The target is a CoA-binding domain-containing protein from Leotiomycetes, possibly a single domain of it: MTTEAAARAFFSAPYFAVVGASSDPTKFGHKIFTWYTHHSLPVTPINPGSATIKAFPPWPALEIQEYPTLPNLSALPHPTETSVSIITPPKVTAKVLEEAKKLGIKGVWLQPGTFDDEILKKAKEDFEAAVGGDGGRGGEGWCVLVDGEWVGRKAGLKL

The starting design is a 91-residue minibinder: MSEEEALARFLRYRERMEGYGPEFTPAGILLRKLKKLEKMAEEIEKIAKNPKSIKDFKELKLKSKQLGAGIRRFEWDVQTWLDVFEGKFKY

Predicted structure:
Amino acid sequence: MTTEAAARAFFSAPYFAVVGASSDPTKFGHKIFTWYTHHSLPVTPINPGSATIKAFPPWPALEIQEYPTLPNLSALPHPTETSVSIITPPKVTAKVLEEAKKLGIKGVWLQPGTFDDEILKKAKEDFEAAVGGDGGRGGEGWCVLVDGEWVGRKAGLKL
Amino acid sequence: MSEEEALARFLRYRERMEGYGPEFTPAGILLRKLKKLEKMAEEIEKIAKNPKSIKDFKELKLKSKQLGAGIRRFEWDVQTWLDVFEGKFKY
């Protein structure tokens, strides 16, 4: 399966989750989470350290929104229907992927800098839709902020 | 990351995204957002040319606040693209 095909399969899920979601607007965990909310996709923030994520609403709304978190993926109501974006250090990513596999999660998206070669190889073996790496020869890796809109449209989403 | 490496990353991202349409390039995404800000500025101008009530001034205040927030978010978006091109990802 090509990385593009995996990314289309990722967006075929009805629900999404972001592991490593953050209230800090300078962090990619915040930027990725708000990408989902600003595109009106059903997304759950995963953060064991905070009960909520504070995030800017879609412009032009001004009031900060608070989104309830889940502490880990095992609390998801529909894990087999949820695709997971992962924005964590590689050692954490490896643990998250083991949990995701046990839960029957079918789609995972590894943001740049969240994996090493071993982690990526195992993810591509373990998941039906594993997005990560350079996107083939000479690619830079797959980022939801870069690739999410066009791939989501190819998967049939109105983005 | 060196300036040369950042340029190479930028060109590879741009080439990939151009294959899917000009609207999905970094520039295309930023232009769509900028166009929304321009529309807000035009709405403000329309009200400001002939305000007819206190309600019109309250609307000018609100839209001005919204425009300012949009400009600040636009700057953050540009910084995000710089971070992407320079490989400066934060968890």

The site includes a target helix bearing Val146, Asp147 and Trp150, the glycine-rich loop before it, a loop containing Trp59, and the surface around Phe28 and Pro89. All structures and outcomes here come from computation, with nothing measured by experiment. Each trial is compared with the parent sequence, the best design up to that point.

The first trial puts serine in place of Met17 and phenylalanine in place of Tyr20, both in binder helix 1. Together they are predicted to shift binding favorably. Position 20 gives up its contact with target Glu4, hydrogen bond included, but keeps Trp150 and Lys154 and adds Arg153. Ser17 loses methionine's packing against target Val146 and only grazes Trp150. Neither substitution can be credited alone, and both enter the parent sequence.

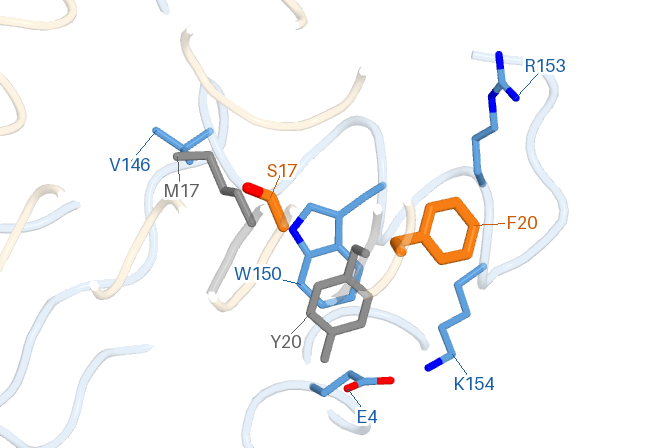
Phe20 and Ser17 with target Glu4, Val146, Trp150, Arg153 and Lys154; in close-ups, old side chains are gray, new ones orange and target residues blue. Each close-up shows one of several predicted models, with close polar atoms joined by dashes; the text counts only contacts that most of the models share.

Tyrosine in place of Arg12, with glutamate in place of Phe20, is likely a wash. Tyr12 trades a salt bridge to target Glu140 for packing on Gly141. Glu20 still rests on target Trp150 and forms a salt bridge with Lys154, but sits near the like-charged Glu4. Gains and losses may cancel, and the parent sequence stands.

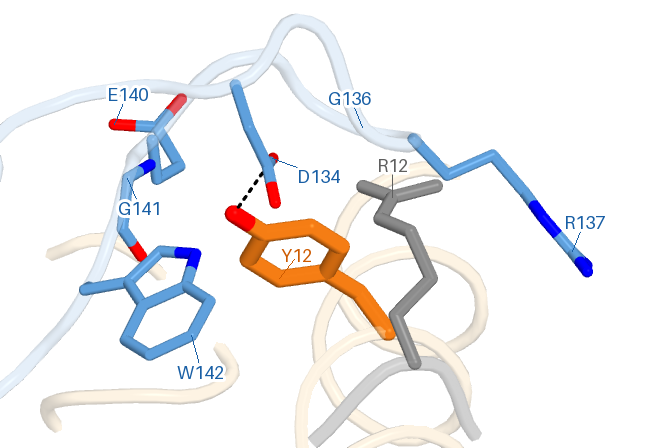
Tyrosine replacing Arg12, with target Arg137, Glu140, Gly141 and Trp142.

When valine takes the place of Ala69 in helix 3, binding should weaken. Alanine only brushes target Trp59 and Leu62, whereas valine packs against that leucine. However, binder Tyr13 and Tyr91 lose contacts elsewhere, suggesting that added bulk here disturbs the wider fit.

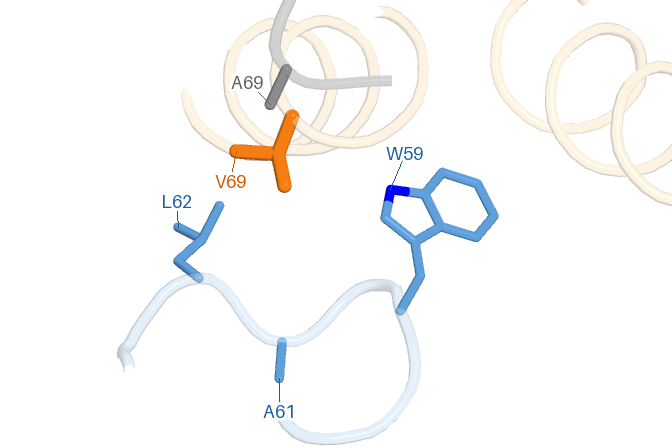
Valine replacing Ala69, with target Trp59, Ala61 and Leu62.

With leucine in place of Thr80, also in helix 3, predicted affinity drops sharply. Threonine packs against target Phe28 and Lys31 and hydrogen-bonds to the lysine. Leucine has no hydroxyl to offer and contacts target Leu145 instead, while binder Tyr13 and Arg16 lose hydrogen bonds. A small polar side chain seems to suit this spot.

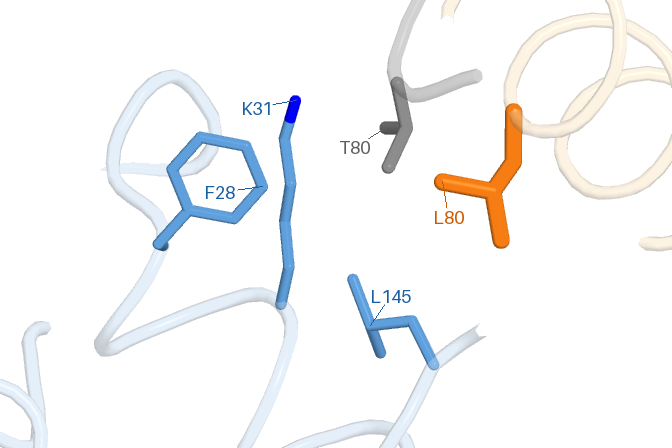
Leucine replacing Thr80, with target Phe28, Lys31 and Leu145.

Glutamine in place of Arg73 and phenylalanine in place of Tyr91 leave predicted binding about where it was. Gln73, in helix 3, loses arginine's packing on target Phe56 and its hydrogen bonds to the backbone of Pro57 and Ala61. At the binder's C-terminus, Phe91 loses the hydrogen bond to target Gly113 but stays packed, and its backbone bonds to Lys27. The contacts do not explain why so much loss costs so little.

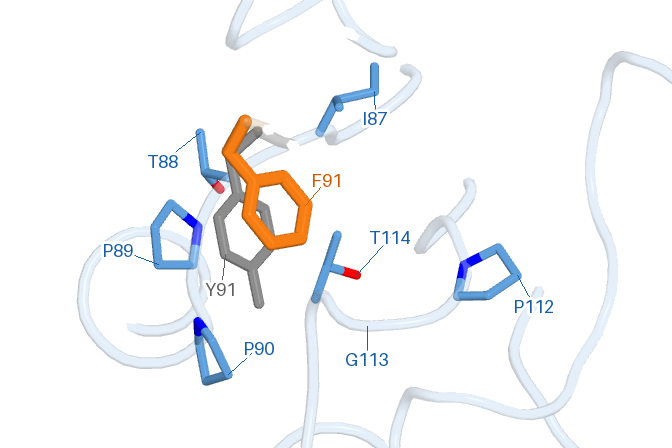
Phenylalanine replacing Tyr91, with target Ile87, Thr88, Pro89, Gly113 and Thr114.

Tryptophan in place of Pro26, in helix 2, is likely a major setback. Proline rests on target Val146, but tryptophan finds no stable contact, and binder Tyr13 also loses its hold on Cys143 and Val146. The large ring probably cannot fit where the compact one does.

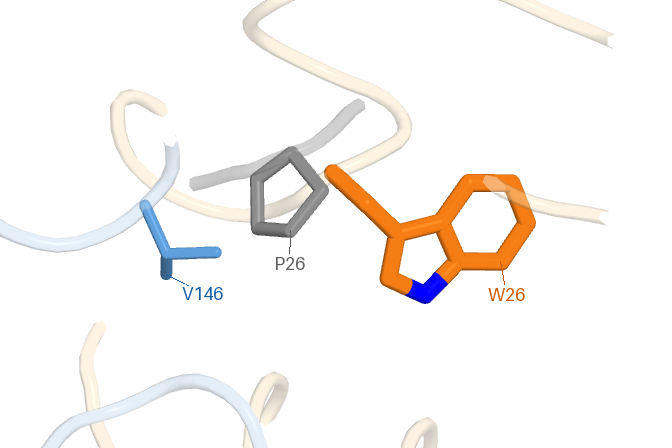
Tryptophan replacing Pro26, with target Val146.

When lysine takes the place of Ser17 and asparagine that of Trp81, binding should weaken greatly. Lys17 merely skims target Arg137. Trp81, in helix 3, covers target Leu145 and Val146, while the small, polar asparagine makes no lasting contact. Uncovering this hydrophobic patch is a plausible cause, although lysine may share the blame.

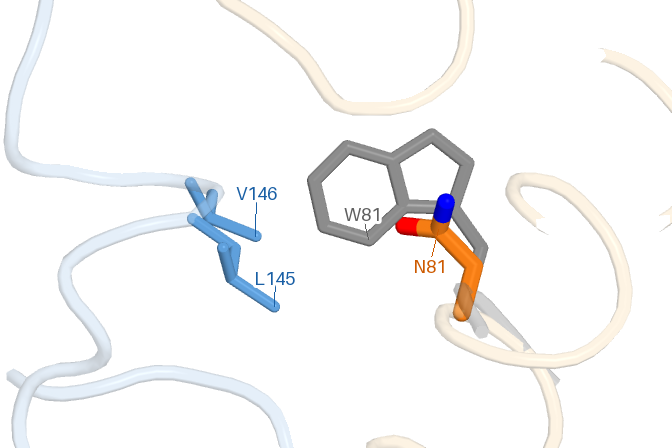
Asparagine replacing Trp81, with target Leu145 and Val146.

With arginine in place of Lys90, in the binder's tail, predicted affinity stays level. Packing on target Lys27 is lost, but the backbone-to-backbone hydrogen bond with Phe28 remains. That bond needs no particular side chain, which may explain the tolerance.

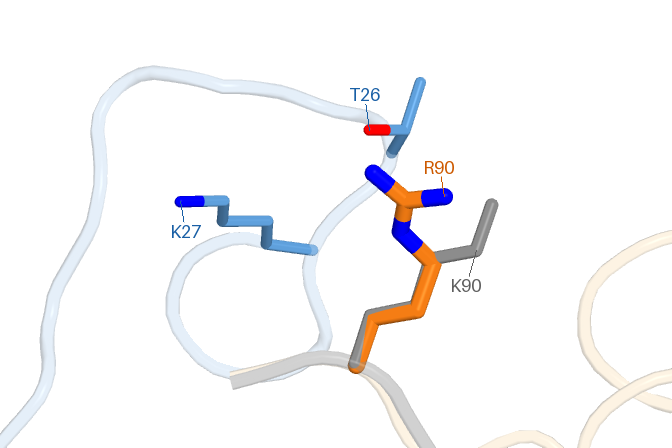
Arginine replacing Lys90, with target Thr26 and Lys27.

Phenylalanine in place of Trp81 shifts modelled binding favorably. The smaller ring still covers target Leu145 and Val146. Meanwhile, binder Tyr13 moves its hydrogen bonding from the backbone of target Gly141 to that of Trp142 and Cys143, and binder Arg16 moves from Gly141 to Glu140. Less bulk may let helix 1 settle better, and Phe81 joins the parent sequence.

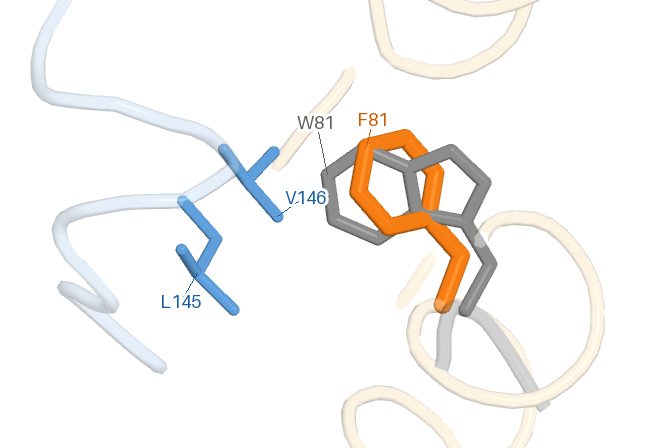
Phenylalanine replacing Trp81, with target Leu145 and Val146.

Isoleucine in place of Tyr91 likely makes little difference. It keeps target Ile87 and Thr88 but loses Pro89 and Gly113, including the hydrogen bond. Binder Lys90 gains contacts with target Thr26 and Lys27, perhaps compensating.

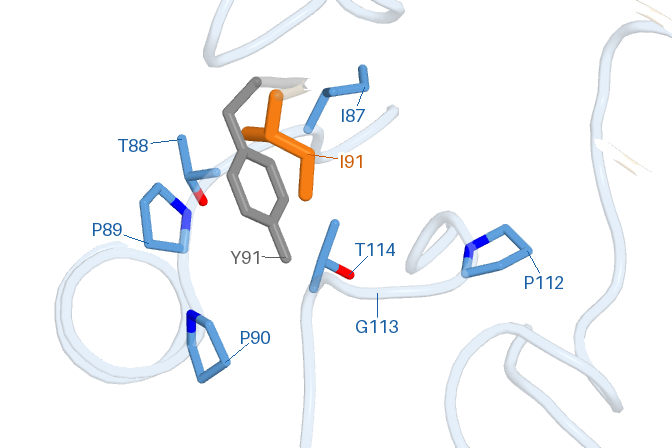
Isoleucine replacing Tyr91, with target Ile87, Thr88, Pro89 and Gly113.

When glutamine takes the place of Leu37 and proline that of Ala69, binding should weaken. Gln37, in helix 2, still packs on target Trp59. Pro69 packs on target Leu62, as valine did, while binder Arg12 and Tyr13 lose some contacts. Proline tends to distort helices, making it a suspect, but this trial cannot separate the two substitutions.

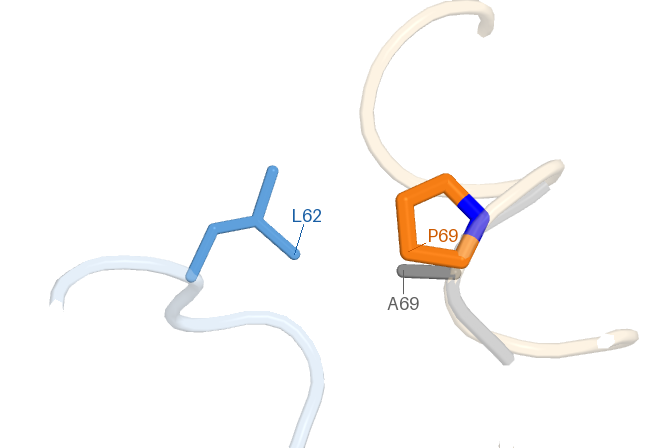
Proline replacing Ala69, with target Leu62.

With glutamine in place of Arg16 and methionine in place of Lys88, predicted affinity falls steeply. Arg16, in helix 1, forms a salt bridge with target Asp147, hydrogen-bonds to the backbone of Glu140, and packs on Trp142 and Trp150. The shorter, neutral glutamine only grazes the glycine-rich loop. Position 88, in the tail, hardly meets target Phe28 before or after, so losing arginine is the likelier cause.

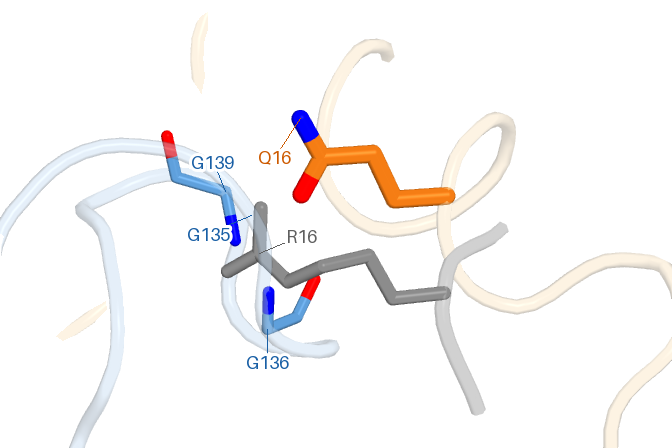
Glutamine replacing Arg16, with target Gly135, Gly136 and Gly139 and the old binder overlaid on the new pose.

Aspartate in place of Phe20 shifts predicted binding very unfavorably. It forms salt bridges with target Arg137 and Lys154, but leaves Trp150 and Arg153, and the binder changes position. Tyrosine, phenylalanine and glutamate all reach Trp150 from here. Aspartate's short reach may therefore matter more than its charge.

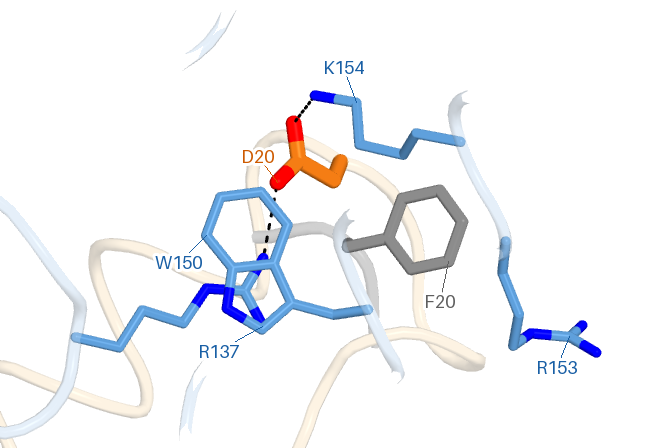
Aspartate replacing Phe20, with target Arg137, Trp150, Arg153 and Lys154.

Methionine in place of Leu37 is likely a wash. Both hydrophobic side chains pack on target Trp59, and losing binder Ile29's contact with target Val146 has no evident cost.

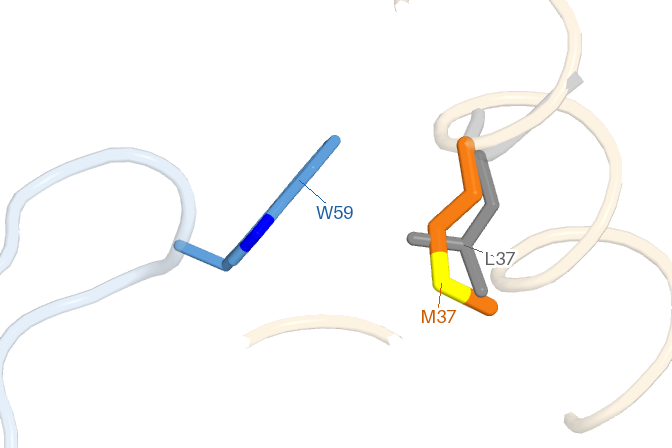
Methionine replacing Leu37, with target Trp59.

When glutamate takes the place of Tyr91, binding should weaken. It abandons target Ile87, Thr88, Pro89 and Gly113 and only brushes Lys27. Since the variants with phenylalanine and isoleucine hold level, this surface appears to need nonpolar packing more than tyrosine's hydroxyl.

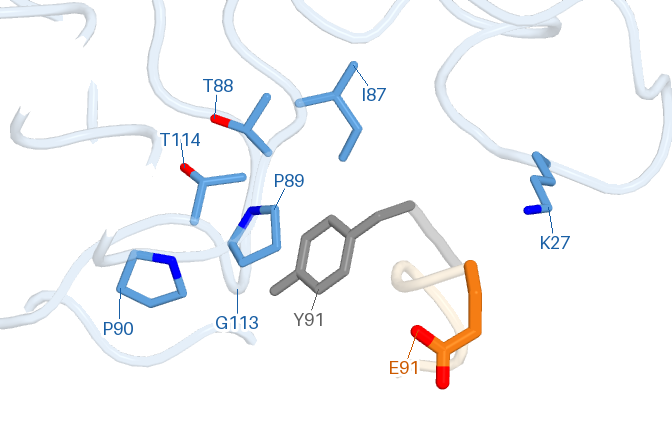
Glutamate replacing Tyr91, with target Lys27, Ile87, Thr88, Pro89 and Gly113.

With valine in place of the binder's Leu62, in helix 3, and isoleucine in place of Lys88, predicted affinity is essentially unchanged. Position 62 loses a faint touch on the target's own Leu62, and position 88 still just skims target Phe28. Both appear peripheral, and the parent sequence stands.

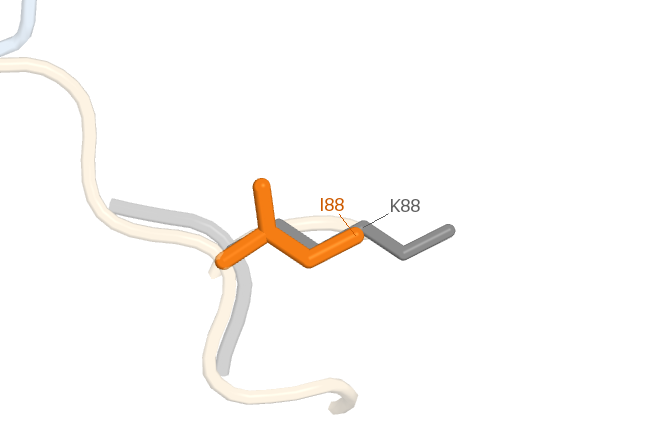
Isoleucine replacing Lys88, with no target residue close enough to draw.

The best design overall carries Ser17, Phe20 and Phe81. Its interface is modelled with confidence, and it is predicted to bind far better than the starting design: MSEEEALARFLRYRERSEGFGPEFTPAGILLRKLKKLEKMAEEIEKIAKNPKSIKDFKELKLKSKQLGAGIRRFEWDVQTFLDVFEGKFKY

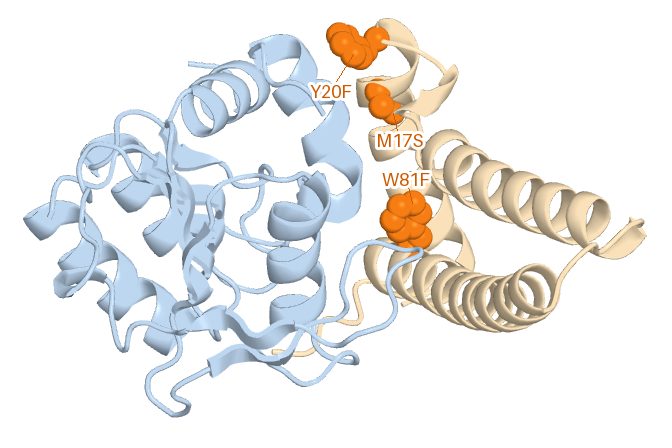
The final complex, with the target pale blue, the binder pale orange and side chains that differ from the start as orange spheres.

The predictions favor a binder that grips the target helix around Val146 and Trp150. That means arginine at 16 to pair with Asp147, a side chain at 20 long enough to pack on Trp150, compact proline at 26, and phenylalanine over tryptophan at 81. Binder Tyr13, never substituted, packs here too, and its contacts change in every variant predicted to bind less well.

Elsewhere, the predictions favor threonine at 80 against target Phe28 and Lys31, small alanine at 69, and a hydrophobic residue at 91. Binder positions 37, 62, 88 and 90 tolerate some variation. They disfavor tryptophan at 26, leucine at 80, valine at 69, aspartate at 20 and glutamate at 91 and, on evidence from paired substitutions, glutamine at 16, proline at 69 and asparagine at 81.